Q: The target is a type III toxin-antitoxin system TenpIN family toxin, with this sequence: MKNFNDFVILHLTQQFYSDYPLSDYPQILRKDKRPYTVFTVKIDGIDFAIPFRSHIKHNHAFITDNRNPEDKCGLDYTKAVVITNQKYIDYQSQPRLRSHEHNVLKGNESKIIGGFKSYLNRYKRAAKRPDVERNKQFCKFSALQYFHKELKIEVS

The starting minibinder is: MMSEEEREELEALEEDAILVVMSVLNLQKQIARERGEPEAFDEDVADFKFRRILRAMRRARNKKEFKRRAIKAAEELDPDLARELRRLLQ

In silico complex, binder last:
Amino acid sequence: MKNFNDFVILHLTQQFYSDYPLSDYPQILRKDKRPYTVFTVKIDGIDFAIPFRSHIKHNHAFITDNRNPEDKCGLDYTKAVVITNQKYIDYQSQPRLRSHEHNVLKGNESKIIGGFKSYLNRYKRAAKRPDVERNKQFCKFSALQYFHKELKIEVS
Amino acid sequence: MMSEEEREELEALEEDAILVVMSVLNLQKQIARERGEPEAFDEDVADFKFRRILRAMRRARNKKEFKRRAIKAAEELDPDLARELRRLLQ
């Protein structure tokens, strides 16, 4: 089994949120007084952080807890960010997850990574045709819009 | 009678609209928190707005009706939602 033990459940640092203020980056999630817990993953040499959140009502996510159907919790792909500097990851953090959520993540790393790769590919396709309003809106409501340089989306 | 292609188009439009509505409501929540006024955003009111718009969308039988129903519901509830849904559905 290829175990993706290089994924880590961590917090982002306060420096990340200082460098990406809400006024300039409205689609990046932040919590009052605490950072979001993130699932970190590397794809094609790019480091991503996918946040855990509650109240997920769209399908661009990996759900870790749906025991309350009105409050689904999980990894929201639409709020994933690119980590451009190691200073943005708090490697000493030990975020608390409930045992159920930790076990769901551990058993499903490949599904999470595959689902996020599919989301990333869909985002890239939408970004190539921003003249189509549906694509423009899809990109507008994704945190990936702030990372086009890193994603090599500036195309001719 | 609605073709399979038309049904798939409505399902895709609903998926996109759900993302827009949820994203707008989340932004309103984050702005309230940033301003130090978290109670200016009411979770129950936001959930009511979401459910009302979702119900309107799911009653539509074609794309034109979908646009009309979704936008009308949003206009009655929240101008930010109405604006962003009009942009999506134009």
């Amino acid at each position: 089994m290829k175990n993706f033990n290089d994924f880590v459940i961590l917090h982002l640092t306060q420096q990340f949120y200082s460098d990406y203020p809400l006024s300039d980056y409205p689609q990046i999630l932040r919590k009052d007084k605490r950072p979001y817990t993130v699932f970190t993953v590397k794809i094609d040499g790019i480091d991503f952080a996918i946040p855990f959140r509650s109240h997920i009502k769209h399908n661009h996510a990996f759900i870790t807890d749906n025991r309350n159907p009105e409050d689904k919790c999980g990894l929201d792909y639409t709020k994933a960010v690119v980590i451009t500097n190691q200073k943005y990851i708090d490697y000493q953090s030990q975020p608390r997850l409930r045992s159920h959520e930790h076990n769901v993540l551990k058993g499903n790393e490949s599904k999470i990574i595959g689902g996020f790769k599919s989301y990333l590919n869909r985002y890239k396709r939408a970004a190539k045709r921003p003249d189509v309003e549906r694509n423009k809106q899809f990109c507008k409501f994704s945190a990936l819009q702030y990372f086009h340089k890193e994603l090599k989306i500036e195309v001719s | 009678m609605m073709s399979e292609e038309e049904r798939e188009e409505l399902e895709a439009l609903e998926e996109d609209a759900i993302l827009v509505v949820m994203s707008v409501l989340n932004l309103q929540k984050q702005i309230a928190r940033e301003r130090g006024e978290p109670e200016a955003f009411d979770e129950d009111v936001a959930d009511f707005k979401f459910r009302r718009i979702l119900r309107a969308m799911r009653r539509a039988r074609n794309k034109k009706e979908f646009k009309r129903r979704a936008i009308k519901a949003a206009e009655e509830l929240d101008p930010d939602l109405a604006r962003e849904l009009r942009r999506l559905l134009q």

A: Every structure and outcome here comes from computation, and none from a laboratory measurement.

Q: The first variant changes binder isoleucine 18 to asparagine, methionine 22 to tryptophan and glutamine 30 to tryptophan. Ile18 rests against the target's Lys57 and His58, and Met22 against those residues, Arg53 and Ile56. Gln30 meets the target's Leu22 and Leu29 and hydrogen bonds to the backbone of its Pro26, Ile28 and Arg30. What happens?

A: The calculation strongly disfavors it, so the starting design remains the template. Asn18 only grazes Lys57. Trp22 reaches the target's His55 but leaves Ile56 and His58, and Trp30 lies against the target's Arg30 and Lys31 without the backbone hydrogen bonds. Any of these losses could be responsible.

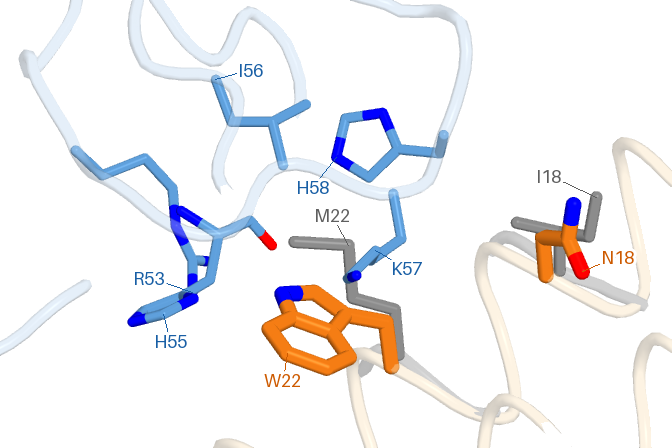
Methionine 22 to tryptophan and isoleucine 18 to asparagine near the target's Arg53, His55, Lys57 and His58, with old side chains gray, new ones orange and target residues blue. Here and below, any dashes link polar atoms that lie close in one sampled model; only those that persist from model to model count as bonds in the text.

Q: What about glutamate 84 to threonine? In the binder's fourth helix, Glu84 forms a salt bridge with the target's Lys140 and touches Phe141.

A: This is predicted to diminish binding greatly, and the template stays. The variant has no reliable placement on the target. Threonine is short and uncharged, so it plausibly cannot reach far enough to replace either contact.

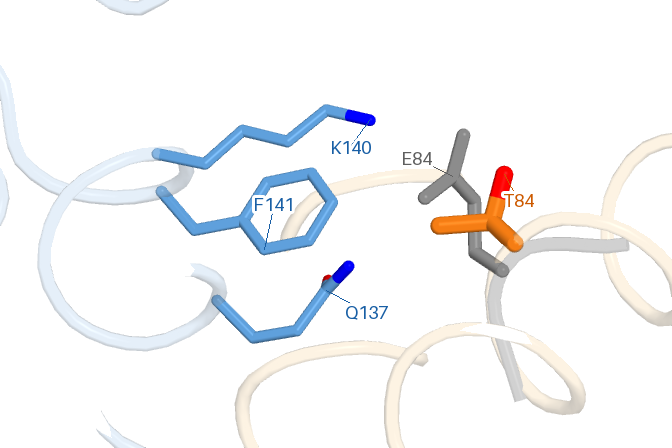
Glutamate 84 to threonine, overlaid on the template's pose near the target's Gln137, Lys140 and Phe141.

Q: Next come valine 20 to lysine, methionine 22 to serine and arginine 68 to lysine. Val20 touches the target's Phe141, Met22 lies along Arg53 and Ile56 to His58, and Arg68 has no consistent partner.

A: The variant ranks far lower and is dropped. Its position on the target is uncertain. A charge beside the Phe141 ring and a much smaller residue at 22 are both plausible causes, but the changes cannot be judged separately.

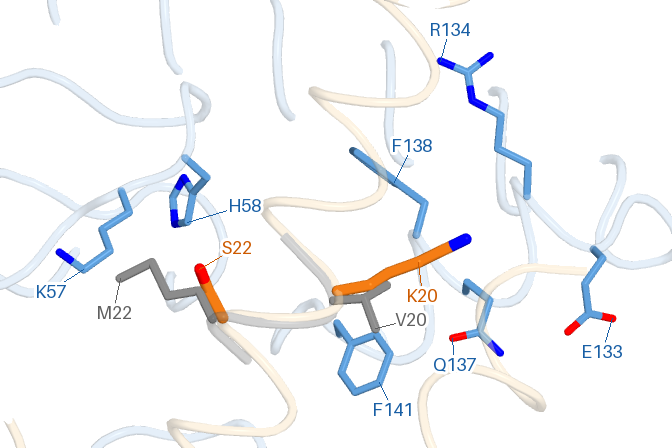
Methionine 22 to serine and valine 20 to lysine, overlaid on the template's pose with the target's Lys57, His58, Gln137 and Phe141.

Q: Ser23, in the binder's first helix, also sits against Phe141. How does serine 23 to methionine fare?

A: It is expected to hurt badly and is not kept. Met23 touches the target's Lys140 as well as Phe141, but the binder shifts. Its Leu19 trades Thr78 for His60, Val20 trades Phe141 for Gln137, and Met22 trades Ile56 for Phe141. There seems to be too little room for a long side chain here.

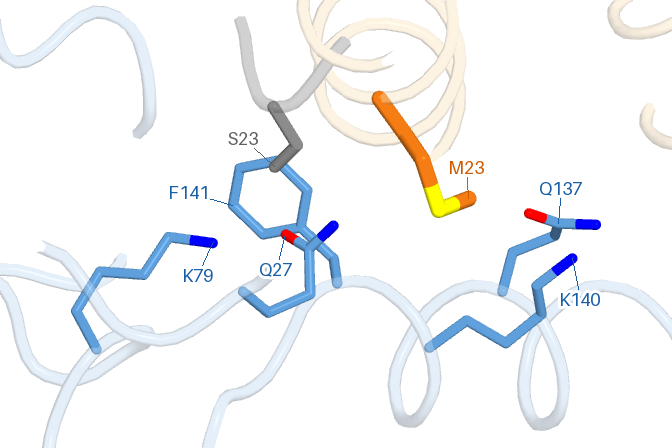
Serine 23 to methionine among the target's Lys79, Gln137, Lys140 and Phe141.

Q: Consider arginine 59 to glutamate, lysine 63 to leucine and arginine 87 to glutamate. Arg59 and Lys63 make no lasting target contact, while Arg87 is close to the target's Lys140, another positive charge.

A: The calculation favors this variant, and it becomes the template with all three changes. Glu87 forms a salt bridge with Lys140, though it is also near the target's negative Glu133. Glu59 and Leu63 stay out of contact. The gain comes despite lost hydrogen bonds from binder Asn26 to Arg53 and from Gln30 to the Ile28 backbone. Turning repulsion into attraction at 87 is the likeliest explanation, although that change is not tested alone.

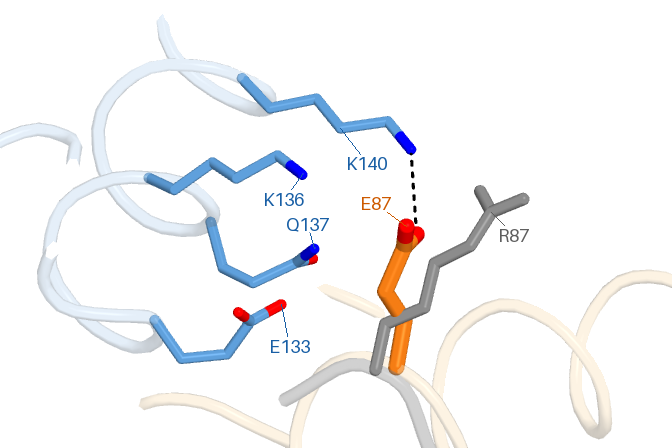
Arginine 87 to glutamate near the target's Glu133, Gln137 and Lys140.

Q: Its neighbor Leu88 leans on the target's Gln137. What does leucine 88 to lysine do?

A: Predicted binding falls steeply, so leucine stays. No dependable arrangement of the complex emerges. Lysine may give up a useful nonpolar contact while bringing positive charge toward a target helix that already carries Arg134 and Lys140.

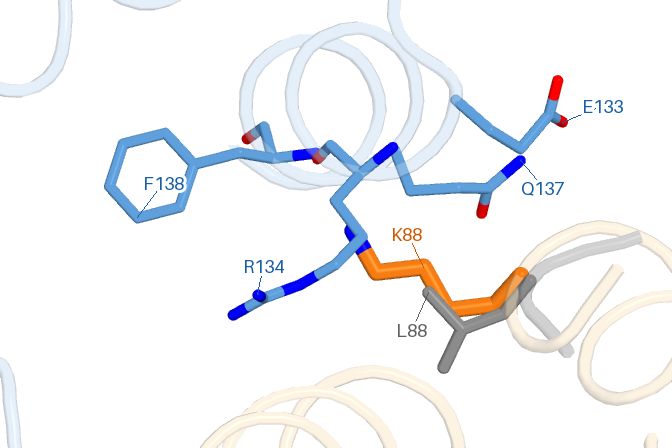
Leucine 88 to lysine, overlaid on the template's pose near the target's Arg134, Gln137 and Phe138.

Q: And valine 24 to glutamine? Val24 is another binder residue against Phe141.

A: That ranks far below the template and is discarded. The binder cannot be placed with any certainty. A longer, polar side chain probably fits poorly where compact valine meets the aromatic ring.

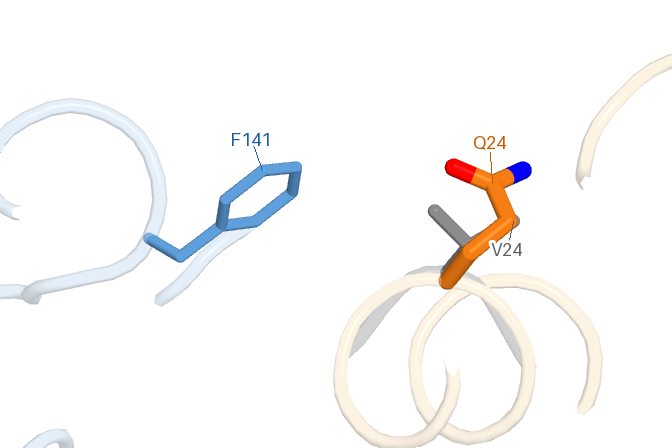
Valine 24 to glutamine beside the target's Phe141.

Q: Another variant combines alanine 12 to valine, aspartate 16 to asparagine and serine 23 to aspartate. Ala12 brushes the target's Arg134, and Asp16 forms a salt bridge with it. In this template, Ser23 hydrogen bonds to Lys79 and touches Phe141.

A: The combination is heavily disfavored by the calculation, and the template is unchanged. The way it would dock is unresolved. Asparagine lacks the charge for the Arg134 salt bridge, and aspartate at 23 would put a charge against Phe141, even with Lys79 nearby. Either could matter, as could the added bulk at 12.

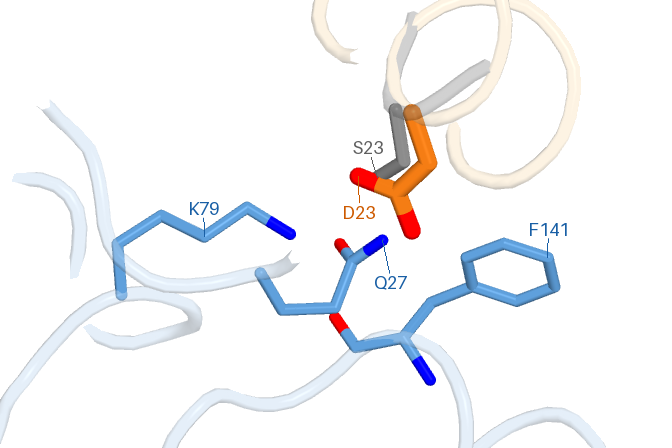
Serine 23 to aspartate, overlaid on the template's pose with the target's Gln27, Lys79 and Phe141.

Q: What of glutamine 30 to lysine? Binder Gln30 now touches the target's Leu22 and hydrogen bonds to the backbone of the target's Arg30.

A: A large loss of binding is predicted, so glutamine is retained. This variant has no trustworthy docked structure. Glutamine's amide can both donate and accept hydrogen bonds, whereas lysine only donates, which may suit this loop's backbone less well.

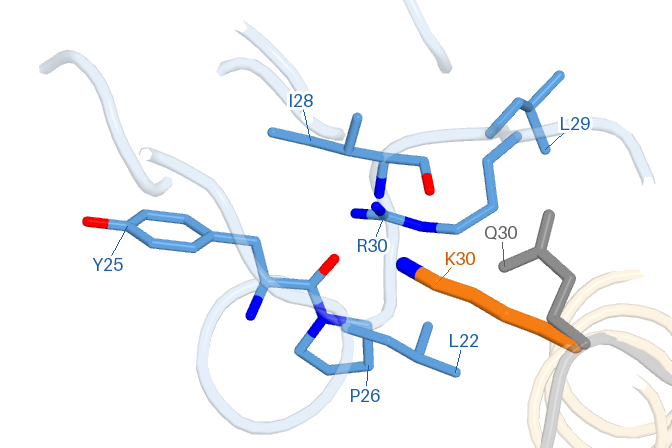
Glutamine 30 to lysine, overlaid on the template's pose beside the target's Leu22, Pro26, Leu29 and Arg30.

Q: Now take valine 24 to threonine, phenylalanine 50 to tyrosine and glutamate 84 to tyrosine. Val24 touches the target's Phe141, Phe50 lies against Lys57, and Glu84 pairs with Lys140 while touching Phe141.

A: The ranking is about level, and the template stays. Thr24 only skims Phe141, Tyr50 keeps the Lys57 contact, and Tyr84 lies against Lys140 and Phe141. Binder Met22 also picks up Arg53, and Glu87 gains a hydrogen bond to Gln137. The salt bridge at 84 therefore looks dispensable here, perhaps because tyrosine has the reach that threonine lacks, or because Glu87 can now pair with Lys140. Threonine at 24, unlike glutamine, preserves valine's shape. Gains and losses could also be cancelling.

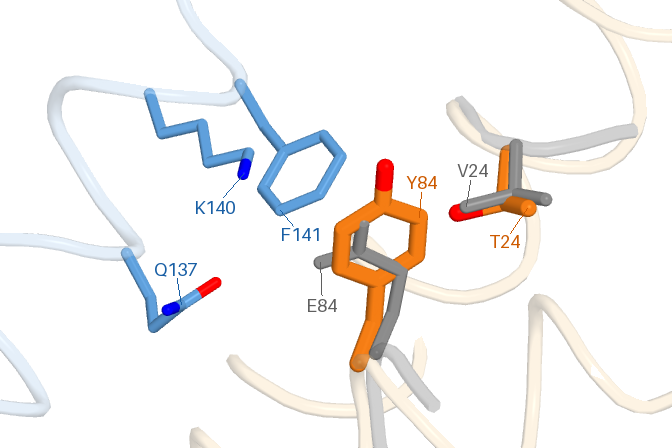
Glutamate 84 to tyrosine and valine 24 to threonine near the target's Gln137, Lys140 and Phe141.

Q: How about methionine 22 to aspartate? In the template, binder Met22 contacts the target's Ile56, Lys57 and His58.

A: It is predicted to boost binding, and this variant is the new template. Asp22 forms a salt bridge with the target's Arg53, hydrogen bonds to the Lys57 backbone and still touches Lys57 and His58. Elsewhere, binder Asp16 gains a salt bridge with Arg122, Glu43 a hydrogen bond to His55, and Gln30 a contact with Leu29, while Arg33 leaves the target's Asp32. A carboxylate apparently suits this largely basic patch, even with the target's Asp76 close by. Neither tryptophan nor serine offers that charge, though both come with other changes.

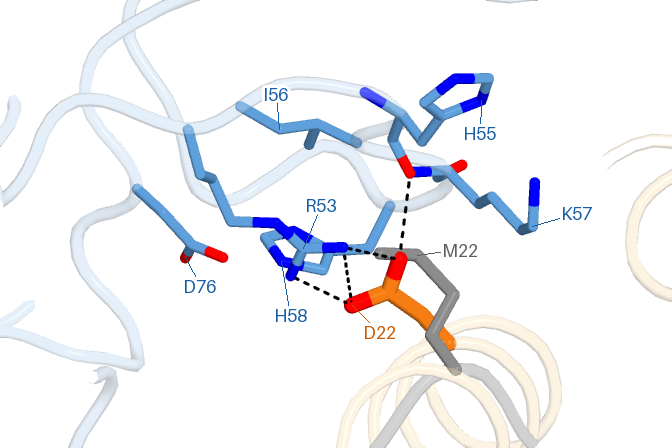
Methionine 22 to aspartate among the target's Arg53, Ile56, Lys57, His58 and Asp76.

Q: Binder Glu34 touches the target's Leu22. What follows from glutamate 34 to valine?

A: The calculation is essentially indifferent, so the change is not adopted. Val34 keeps the Leu22 contact and adds the target's Arg30. The position appears not to need a negative charge.

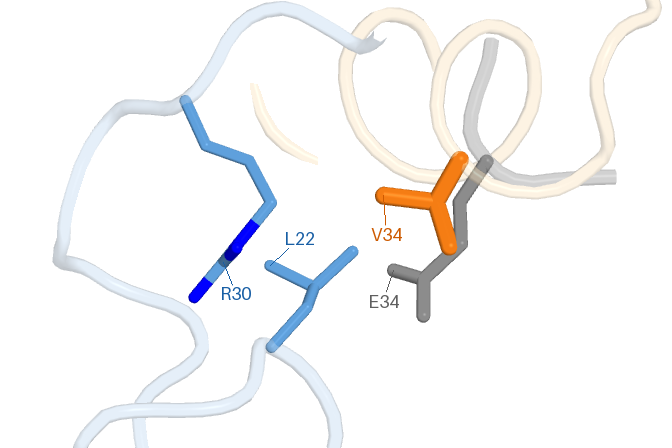
Glutamate 34 to valine beside the target's Leu22 and Arg30.

Q: And glutamate 43 to serine? Glu43, in the binder's second helix, rests against the target's His55 and hydrogen bonds to it.

A: Predicted binding hardly moves, and the template keeps glutamate. Ser43 has no persistent contact with the target, which suggests that the His55 interaction contributes little.

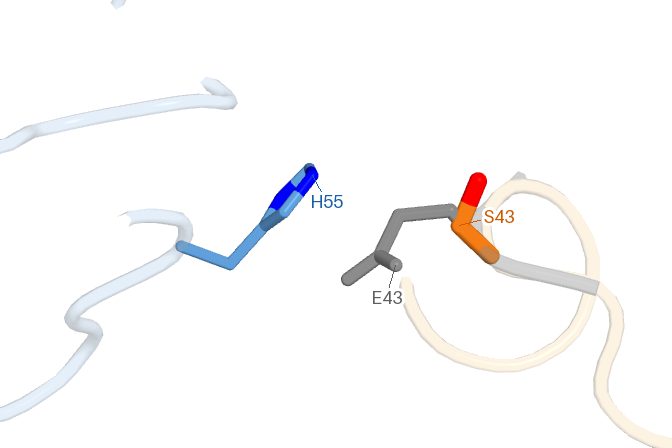
Glutamate 43 to serine near the target's His55.

Q: What about phenylalanine 48 to alanine? Binder Phe48 has no regular partner on the target.

A: The two rank about equally, and the template stands. Ala48 is also out of contact, as fits a position outside the interface. The result does not tell us whether the ring helps stabilize the binder itself.

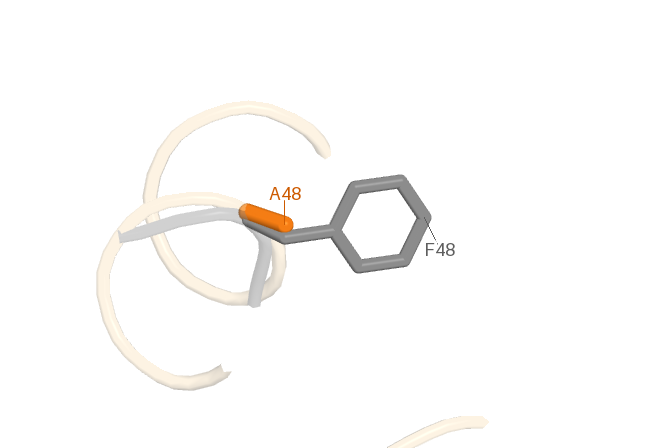
Phenylalanine 48 to alanine, with no target residue close enough to be drawn.

Q: Take alanine 12 to phenylalanine, glutamine 30 to lysine and aspartate 47 to glutamate. Ala12's backbone hydrogen bonds to the target's Arg134. Gln30 touches the target's Leu22 and Leu29 and bonds to its Arg30 backbone. Asp47 forms a salt bridge with Lys57 and sits near the like charge of Glu70.

A: This is expected to hurt, and it is not carried forward. Phe12 makes only glancing contact with Arg134. Lys30 keeps Leu22 but loses Leu29, and bonds to the backbone of Pro26 instead of Arg30. Glu47 retains the salt bridge but now presses against Glu70. Binder Leu25 gains Lys57, and Glu43 loses its bond to His55. Lysine at 30 is a suspect, given its earlier result alone, but the other changes may contribute.

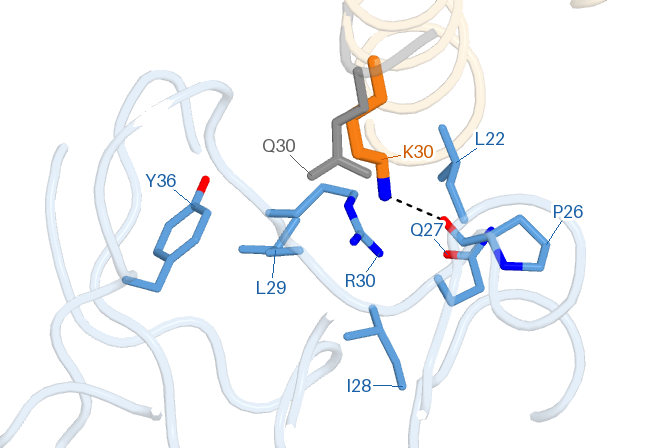
Glutamine 30 to lysine beside the target's Leu22, Pro26, Leu29 and Arg30.

Q: Which design ranks highest overall?

A: It is the template carrying methionine 22 to aspartate, arginine 59 to glutamate, lysine 63 to leucine and arginine 87 to glutamate. It ranks far above the start, and its interface is predicted with confidence.

Its sequence is: MMSEEEREELEALEEDAILVVDSVLNLQKQIARERGEPEAFDEDVADFKFRRILRAMREARNLKEFKRRAIKAAEELDPDLARELRELLQ

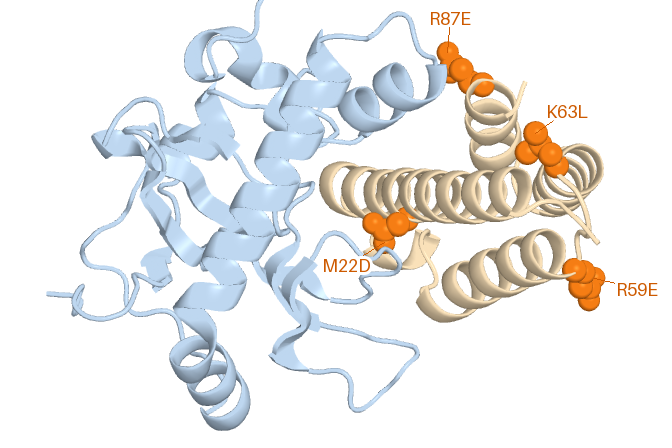
The whole final complex, with the target pale blue, the binder pale orange and the side chains that differ from the start as orange spheres.

Q: So what does this target want from a binder?

A: The predictions favor acidic side chains facing its basic residues. The clearest case is binder Asp22 against Arg53, with less direct support for Glu87 against Lys140 and Asp16 against Arg122 and Arg134.

Around the target's Phe141, they favor a close, uncharged fit from binder Leu19, Val20, a small Ser23 and a compact residue at 24. Position 84 seems to need reach, as glutamate or tyrosine provides. Leucine is preferred to lysine at 88, and so is glutamine at 30, where it bonds to the backbone of a target loop. Positions 34, 43 and 48 tolerate the replacements tried.

The changes to avoid, as modelled, are a long side chain at 23 or 24, threonine at 84, and lysine at 30 or 88.